Biochemist: How does a nanobody grip a site that mixes greasy side chains, polar helix residues and strand backbone? The target is a sensor histidine kinase from Actinomycetes, possibly just one domain.

Target: MAEAGVYVRLEVSGPAGATPPPAVELTGYRIIQESLTNVLRHGGARQATVHVRWEPDGVLITVTNPLTAPPTGEGGSGIPGMRDRVLALGGEFAAGPVSCAAFEVRAHLPIKGPS

Starting nanobody: QVQLQESGGGLVQAGGSLRLSCAASGTSFSYHVGGWYRQAPGKQREWVAGIFIDGLLLYADFVKGRFTISRDNAKNTVFLQMNSLKPEDTAVYYCNRYRILLIYGSGPWGKGTQVTVSS

Predicted starting complex, target first:
Amino acid sequence: MAEAGVYVRLEVSGPAGATPPPAVELTGYRIIQESLTNVLRHGGARQATVHVRWEPDGVLITVTNPLTAPPTGEGGSGIPGMRDRVLALGGEFAAGPVSCAAFEVRAHLPIKGPS
Amino acid sequence: QVQLQESGGGLVQAGGSLRLSCAASGTSFSYHVGGWYRQAPGKQREWVAGIFIDGLLLYADFVKGRFTISRDNAKNTVFLQMNSLKPEDTAVYYCNRYRILLIYGSGPWGKGTQVTVSS
Repeated sequence: MAEAGVYVRLEVSGPAGATPPPAVELTGYRIIQESLTNVLRHGGARQATVHVRWEPDGVLITVTNPLTAPPTGEGGSGIPGMRDRVLALGGEFAAGPVSCAAFEVRAHLPIKGPS
Repeated sequence: QVQLQESGGGLVQAGGSLRLSCAASGTSFSYHVGGWYRQAPGKQREWVAGIFIDGLLLYADFVKGRFTISRDNAKNTVFLQMNSLKPEDTAVYYCNRYRILLIYGSGPWGKGTQVTVSS
């Protein structure tokens, strides 16, 4: 039990080799970290899927986990912090149930585009 | 710059255990995940486990409780305790600064440490 962490199906898609700017990489790391911490903190299954999709103009990060009880602790979810960081980069953020059995955090982080 | 060096591999019978070590020098793991990867002959390198700066532990689903990642902050060392080893676990094991947005970690890769599990 104490030796268990989060069991993650990690999937990365899109053009390999793009190196994100440091701010995008840090924000992506924190989105994933806080989302997986919520998986551990709020009980239920310790499983999640993390999908990172590279696009020419950004990176889409999706963290999906089994639906847990609604957040009841202050600051326990970290969702407002995640949203603020994504919006500060000009990105798009959404978090919430995507079905009766699943919760999803989705963040699109722009990378200065081809123009 | 963080330098990571693998050790602890060897030959073990199925069902046995090994403990891999990854010593870091230079800066700390403060920004990135320390992580373990493996590559069997003729196969793609695959992620095994990672540990975030705050201590959050991550495992590929094939690990299923057999491996445990840990860190000794005082020694700036990351470990992979491998129990219940199977012949399928035979591979060269690598550690790297796991950049979770990059599928293959950040190169360059070291020589790794060979784990061989006999049936």

Structural biologist: These structures and outcomes come from prediction, with no binding measured. Numbering runs sequentially along each chain, without an antibody scheme. Every swap is in the binder, and each candidate is built on and compared with the working design, which changes only when something improves on it.

Biochemist: Take tryptophan in place of Tyr59 and tyrosine in place of Arg99. In CDR2, Tyr59 pairs its backbone with target Val6 and Val8 and rests on Tyr7; in CDR3, Arg99 forms a salt bridge with target Glu25. Would this candidate be preferred?

Structural biologist: No, neither is predicted to bind better. Trp59 preserves the pairing and Tyr99 lies against target Glu25, so the salt bridge may be dispensable.

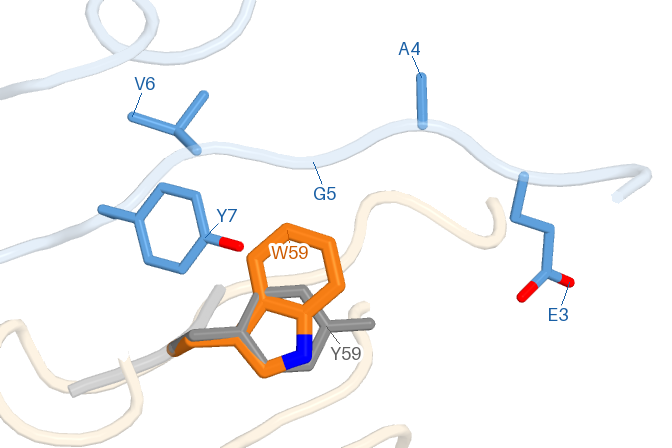
Tryptophan in place of Tyr59 near target Gly5, Val6 and Tyr7, with the old side chain gray, the new one orange and target residues blue. Here and below, any dashes link polar atoms that lie close in one sampled model; the text goes by what most predictions agree on, which may be fewer bonds.

Biochemist: Does leucine in place of both Val33 and Ile100 hurt? They touch target Tyr29 and Ile32, respectively.

Structural biologist: No, predicted binding is essentially unchanged. Leu100 still meets target Ile32, while Leu33 has no lasting contact, suggesting that CDR1 contact matters little.

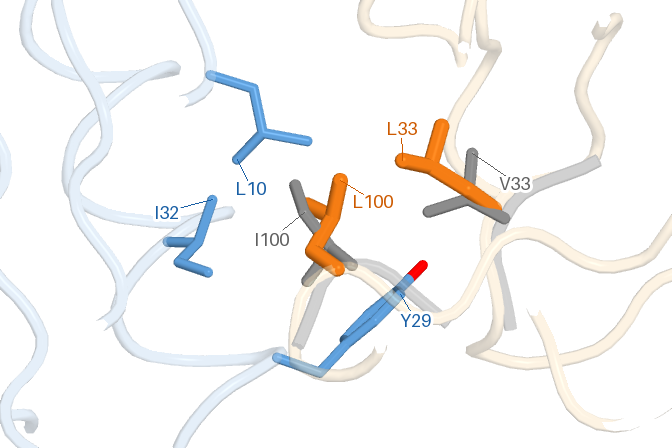
Leucines in place of Val33 and Ile100, with target Leu10, Tyr29 and Ile32.

Biochemist: How would binding shift with leucine in place of Tyr31, which lacks a stable contact, and tyrosine in place of Phe52, which sits against target Tyr29, Ile32 and Gln33?

Structural biologist: It is not expected to shift. Leu31 stays unengaged. Tyr52 still covers target Tyr29 and Gln33 and hydrogen-bonds to the former's backbone; keeping a ring probably preserves the fit.

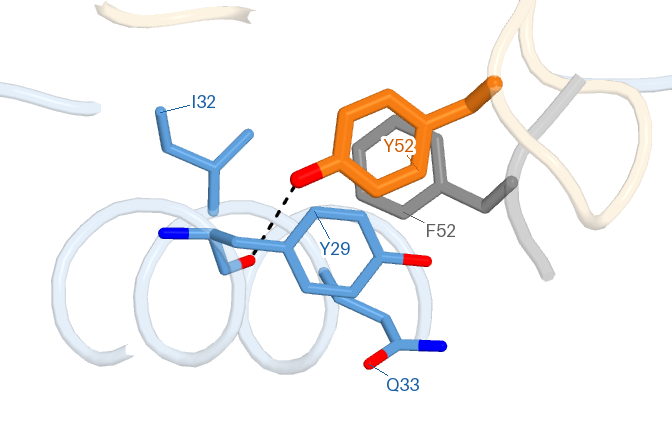
Tyrosine in place of Phe52, with target Tyr29, Ile32 and Gln33.

Biochemist: Is threonine in place of both His32 and Leu57 harmful or helpful? His32 has no regular partner; Leu57 pairs its backbone with target Val6.

Structural biologist: Helpful, by prediction, and both enter the working design. Thr57 keeps the pairing and hydrogen-bonds to target Ala4's backbone, while binder Ile100 gains target Tyr29. Threonine suits strands, which may help, though Thr32 could contribute without touching the target.

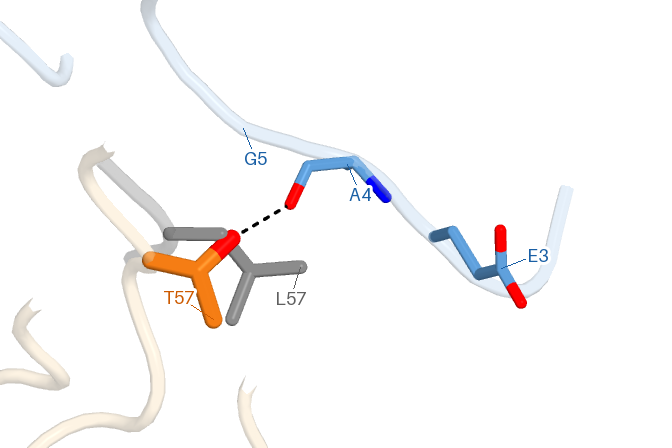
Threonine in place of Leu57, with target Glu3, Ala4 and Gly5.

Biochemist: Now phenylalanine in place of that Thr57, and asparagine in place of Ile100, which touches target Tyr29 and Ile32. A weaker or stronger partner?

Structural biologist: Apparently neither, as modelled. Phe57 keeps only the backbone pairing. Asn100 instead meets target Pro20 and Glu25, with a backbone hydrogen bond to the latter, perhaps offsetting the losses.

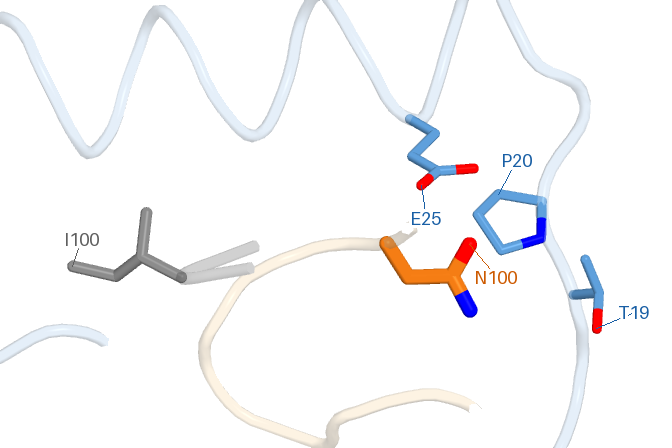
Asparagine in place of Ile100 near target Pro20 and Glu25, with the old binder laid onto the new pose.

Biochemist: What is your verdict on glutamate in place of both Arg99, the partner of target Glu25, and Ile100, beside target Tyr29 and Ile32?

Structural biologist: A severe predicted hindrance. No reliable pose emerges. Two negative charges near target Glu25 and a greasy patch plausibly bring repulsion and a cost for shedding water.

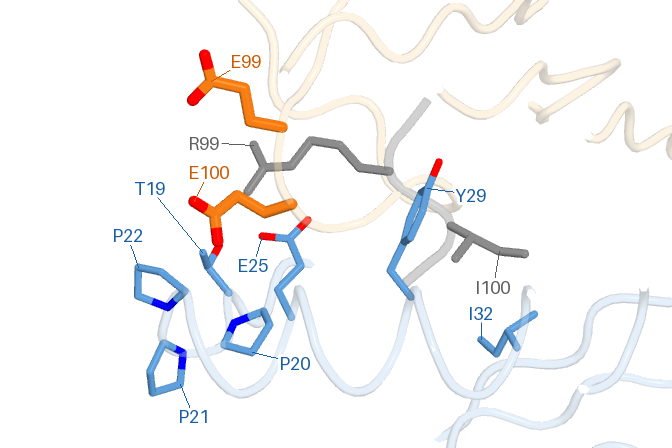
Glutamates in place of Arg99 and Ile100 near target Glu25, Tyr29 and Ile32, with the candidate laid onto the earlier pose.

Biochemist: Would arginine in place of both Tyr59 and Tyr104 be preferred? Tyr59 pairs with the target strand and touches its Tyr7; Tyr104 has no persistent contact.

Structural biologist: No, the working design is predicted to bind better. Arg59 retains target Tyr7 but loses the backbone pairing, a likely cost. Arg104 only grazes target Ala16.

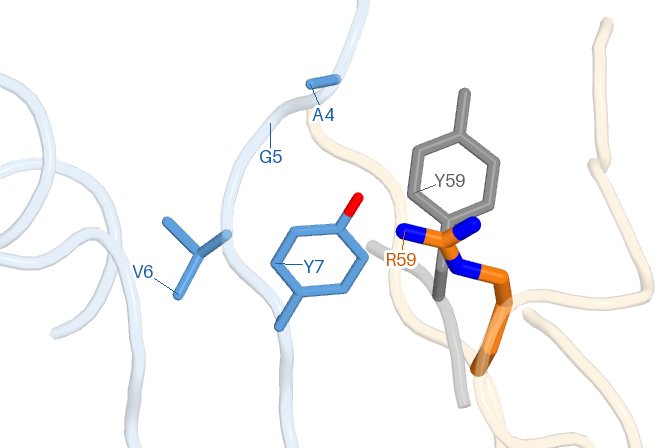
Arginine in place of Tyr59, with target Gly5, Val6 and Tyr7.

Biochemist: Does it hurt to put glutamine in place of Phe52, now against target Tyr29 and Gln33, and asparagine in place of the salt-bridging Arg99?

Structural biologist: Yes, predicted binding suffers greatly. Asn99 hydrogen-bonds to target Glu25, but Gln52 keeps only target Gln33. Binder Ile100 trades target Tyr29 for Leu10, and binder Leu101 gains target Trp54. Uncovering target Tyr29 may be the problem.

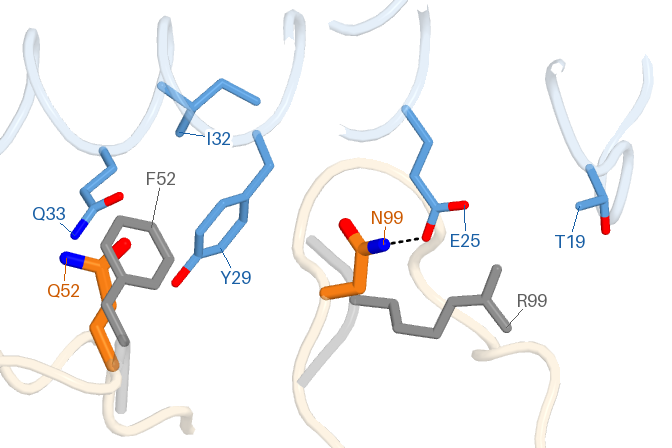
Glutamine in place of Phe52 and asparagine in place of Arg99, with target Glu25, Tyr29 and Gln33.

Biochemist: How would binding shift with serine in place of Phe52 and methionine in place of Ile100? Both old residues touch target Tyr29.

Structural biologist: It is expected to weaken. Ser52 touches only target Gln33, and Met100 reaches target Leu10, Ile32 and Val50. Those greasy contacts seemingly cannot replace the ring.

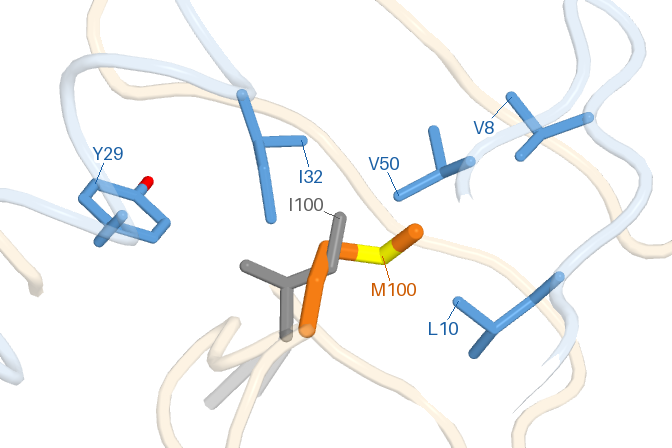
Methionine in place of Ile100, with target Leu10, Ile32 and Val50.

Biochemist: Consider glycine in place of Phe52, removing the ring from target Tyr29 and Gln33, and leucine in place of Ile103, which rests on target Leu10 and Val12. Harmful or helpful?

Structural biologist: Very harmful, in the prediction. Gly52 hardly reaches target Tyr29, Leu103 keeps only target Val12, and binder Ile100 moves from target Tyr29 to Leu10. Packing probably suffers at both sites.

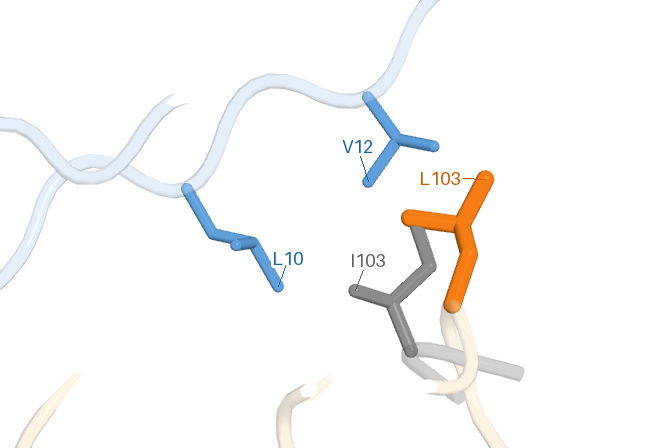
Leucine in place of Ile103, with target Leu10 and Val12.

Biochemist: Does isoleucine in place of Leu58, which contacts target Val8 and Leu36, make a weaker or stronger partner?

Structural biologist: Much stronger, as computed, and it joins the working design. Ile58 touches the same residues, while binder Phe52 gains target Leu36. Branching next to the backbone favors strands and may steady CDR2, though contacts alone hardly explain so large a gain.

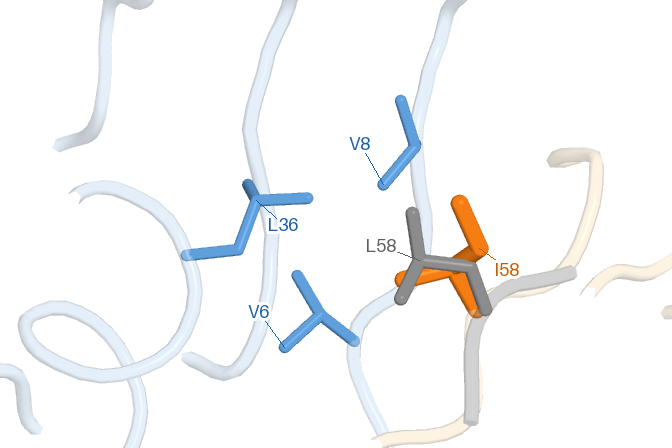
Isoleucine in place of Leu58, with target Val6, Val8 and Leu36.

Biochemist: Your verdict on tryptophan in place of Tyr59 with leucine in place of Ile103? Tyr59 pairs with the strand and touches target Gly5 and Tyr7; Ile103 touches target Leu10 and Val12.

Structural biologist: A major predicted hindrance. Side-chain packing at both positions persists and binder Asp61 meets target Arg9, but the backbone pairing at 59 disappears, as does binder Trp47's contact with target Val8. Tryptophan was tolerated earlier, so Leu103 or the changed background may be responsible.

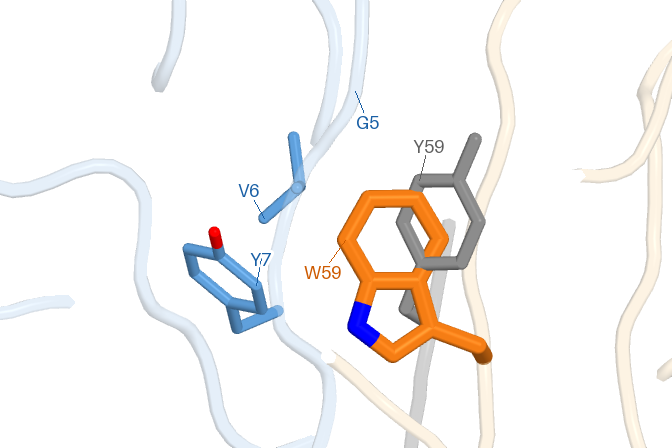
Tryptophan in place of Tyr59, with target Gly5, Val6 and Tyr7.

Biochemist: Would aspartate in place of Gly34, which has no stable contact, and serine in place of Arg99, salt-bridged to target Glu25, be preferred?

Structural biologist: Yes, predicted binding improves, and the working design takes both. Asp34 stays unengaged, Ser99 merely brushes target Glu25, and binder Leu101 leaves it. Binder Tyr31 gains target Leu26, and binder Leu102 gains target Trp54. The loops may settle better, but neither swap can be credited alone.

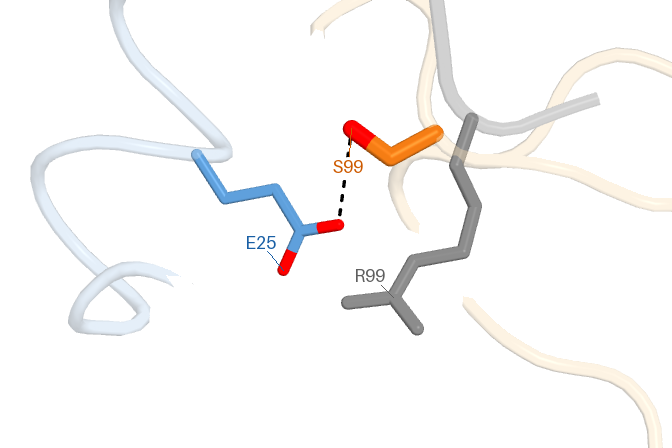
Serine in place of Arg99, with target Glu25.

Biochemist: Does serine in place of Asp54, with phenylalanine in place of Tyr98, hurt? Asp54 touches and hydrogen-bonds to target Gln33; Tyr98 has no consistent partner.

Structural biologist: No, modelled binding stays about level. Ser54 also hydrogen-bonds to target Gln33, suggesting the charge is unnecessary. Phe98 remains unengaged, and binder Tyr31 gains a hydrogen bond to target Arg30.

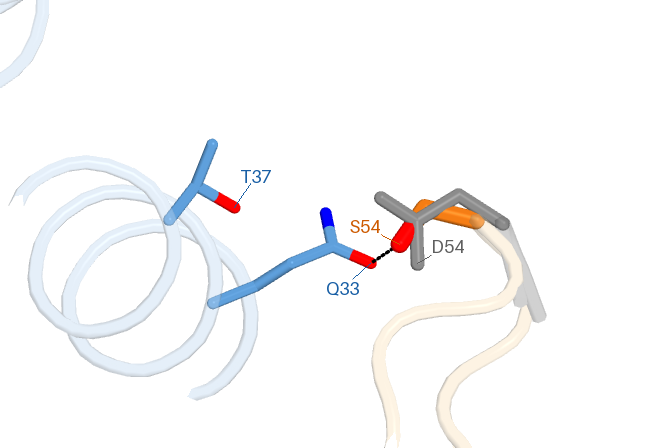
Serine in place of Asp54, with target Gln33 and Thr37.

Biochemist: How would binding shift with aspartate in place of Phe52 and tyrosine in place of Ile58? Phe52 spans target Tyr29, Gln33 and Leu36; Ile58 rests on target Val8.

Structural biologist: It is predicted to weaken sharply. Asp52 hydrogen-bonds to target Tyr29 and Gln33, and Tyr58 touches target Val8 and Leu36, but binder Asp54 and Tyr59 lose some packing. A buried charge or an oversized ring could be at fault.

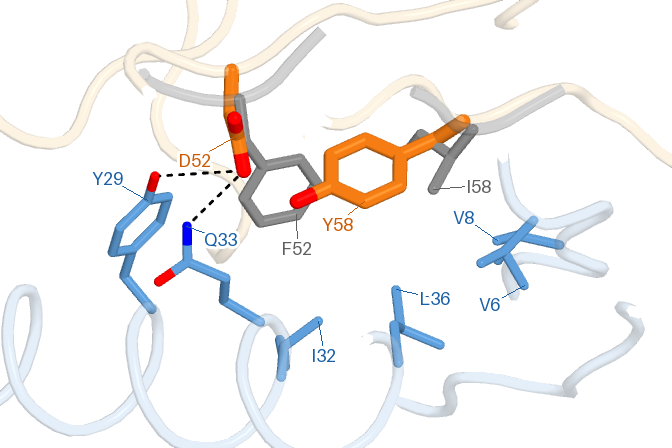
Aspartate in place of Phe52 and tyrosine in place of Ile58, with target Val8, Tyr29, Gln33 and Leu36.

Biochemist: Is glutamine in place of Phe52 alone, at that same helix patch, harmful or helpful?

Structural biologist: Highly harmful, by prediction. No dependable pose is found, suggesting that a flexible amide cannot supply the ring's broad nonpolar surface.

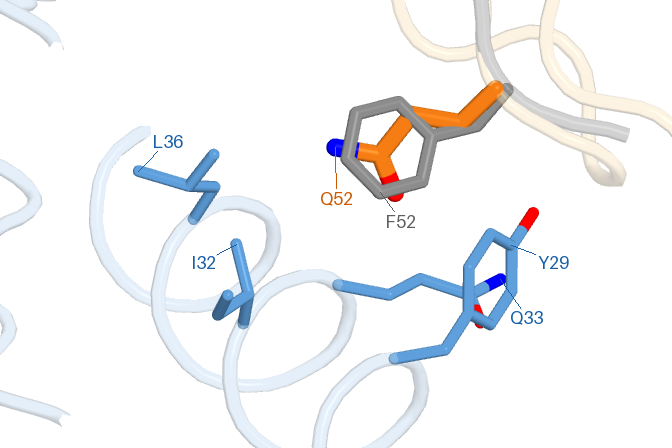
Glutamine in place of Phe52 near target Tyr29, Gln33 and Leu36, with the candidate laid onto the earlier pose.

Biochemist: And asparagine in place of Phe52, facing those same target residues: weaker or stronger?

Structural biologist: Far weaker, as modelled. Asn52 touches and hydrogen-bonds to target Tyr29, but binder Val33 and Ile53 lose that residue, and binder Asp54 stops packing against target Gln33. The ring seems to position its neighbors too.

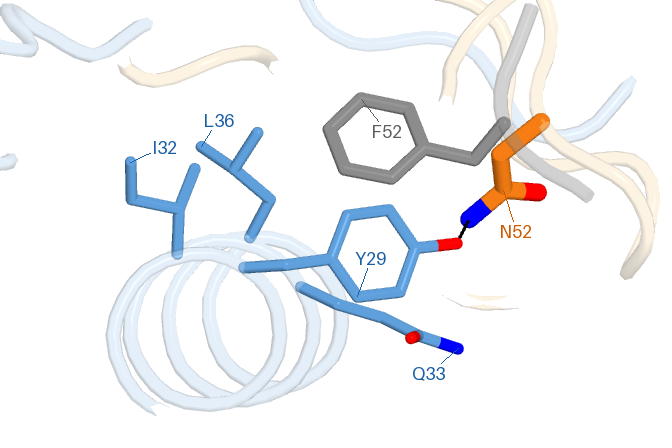
Asparagine in place of Phe52, with target Tyr29, Gln33 and Leu36.

Biochemist: Your verdict on valine in place of both Phe52, on the target helix, and Ile103, on target Leu10 and Val12?

Structural biologist: A large predicted hindrance. Val52 keeps target Tyr29 and Gln33 but misses Leu36, Val103 has no lasting contact, and binder Val33 loses target Tyr29. Valine is greasy but probably too short.

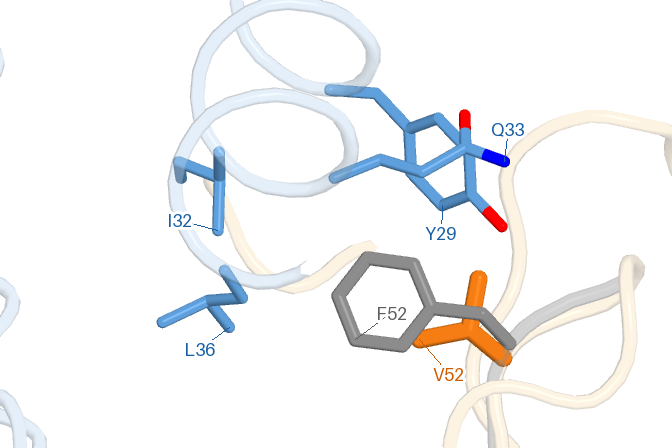
Valine in place of Phe52, with target Tyr29, Gln33 and Leu36.

Biochemist: Would valine in place of Ile53 and methionine in place of Asp54 be preferred? Ile53's backbone hydrogen-bonds to target Tyr29, and Asp54 bonds to target Gln33.

Structural biologist: No, their predicted binding is similar. Val53 keeps the backbone bond, while Met54 only skims target Tyr29 and Gln33, so the bond at 54 appears optional.

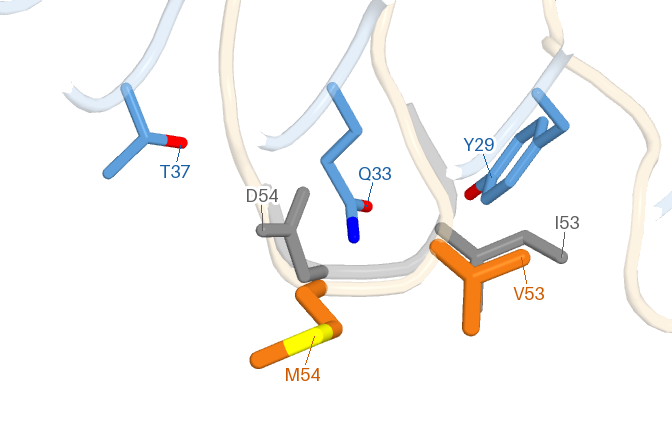
Valine in place of Ile53 and methionine in place of Asp54, with target Tyr29, Gln33 and Thr37.

Biochemist: Which design comes out best?

Structural biologist: The one carrying Thr32, Asp34, Thr57, Ile58 and Ser99. Its interface is confidently modelled, and its predicted binding is far better than the starting nanobody's.

Final nanobody: QVQLQESGGGLVQAGGSLRLSCAASGTSFSYTVDGWYRQAPGKQREWVAGIFIDGLTIYADFVKGRFTISRDNAKNTVFLQMNSLKPEDTAVYYCNRYSILLIYGSGPWGKGTQVTVSS

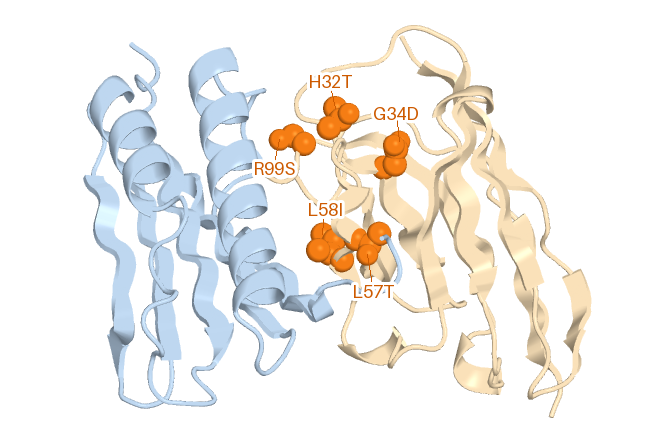
The final complex, with the target pale blue, the binder pale orange and side chains that differ from the start as orange spheres.

Biochemist: So what does this target want from a binder?

Structural biologist: The predictions favor an aromatic ring at binder position 52, against target Tyr29, Gln33 and Leu36. They favor backbone pairing from binder 57 and 59 to target Val6 and Val8, with an aromatic at 59 and isoleucine at 58, the only swap to help by itself.

In CDR3 they favor greasy contacts: Ile100 on target Tyr29 and Ile32, though 100 tolerates some change; Leu101, never varied, among target Val52, Trp54 and Ile61; and Ile103 on target Leu10 and Val12. Neither the salt bridge at binder 99 nor the charge at binder 54 seems necessary.

They disfavor small or polar non-aromatic residues at 52, paired acids at 99 and 100, and changes that break the strand pairing. Replacing Ile103 also looks risky, although it was never changed alone.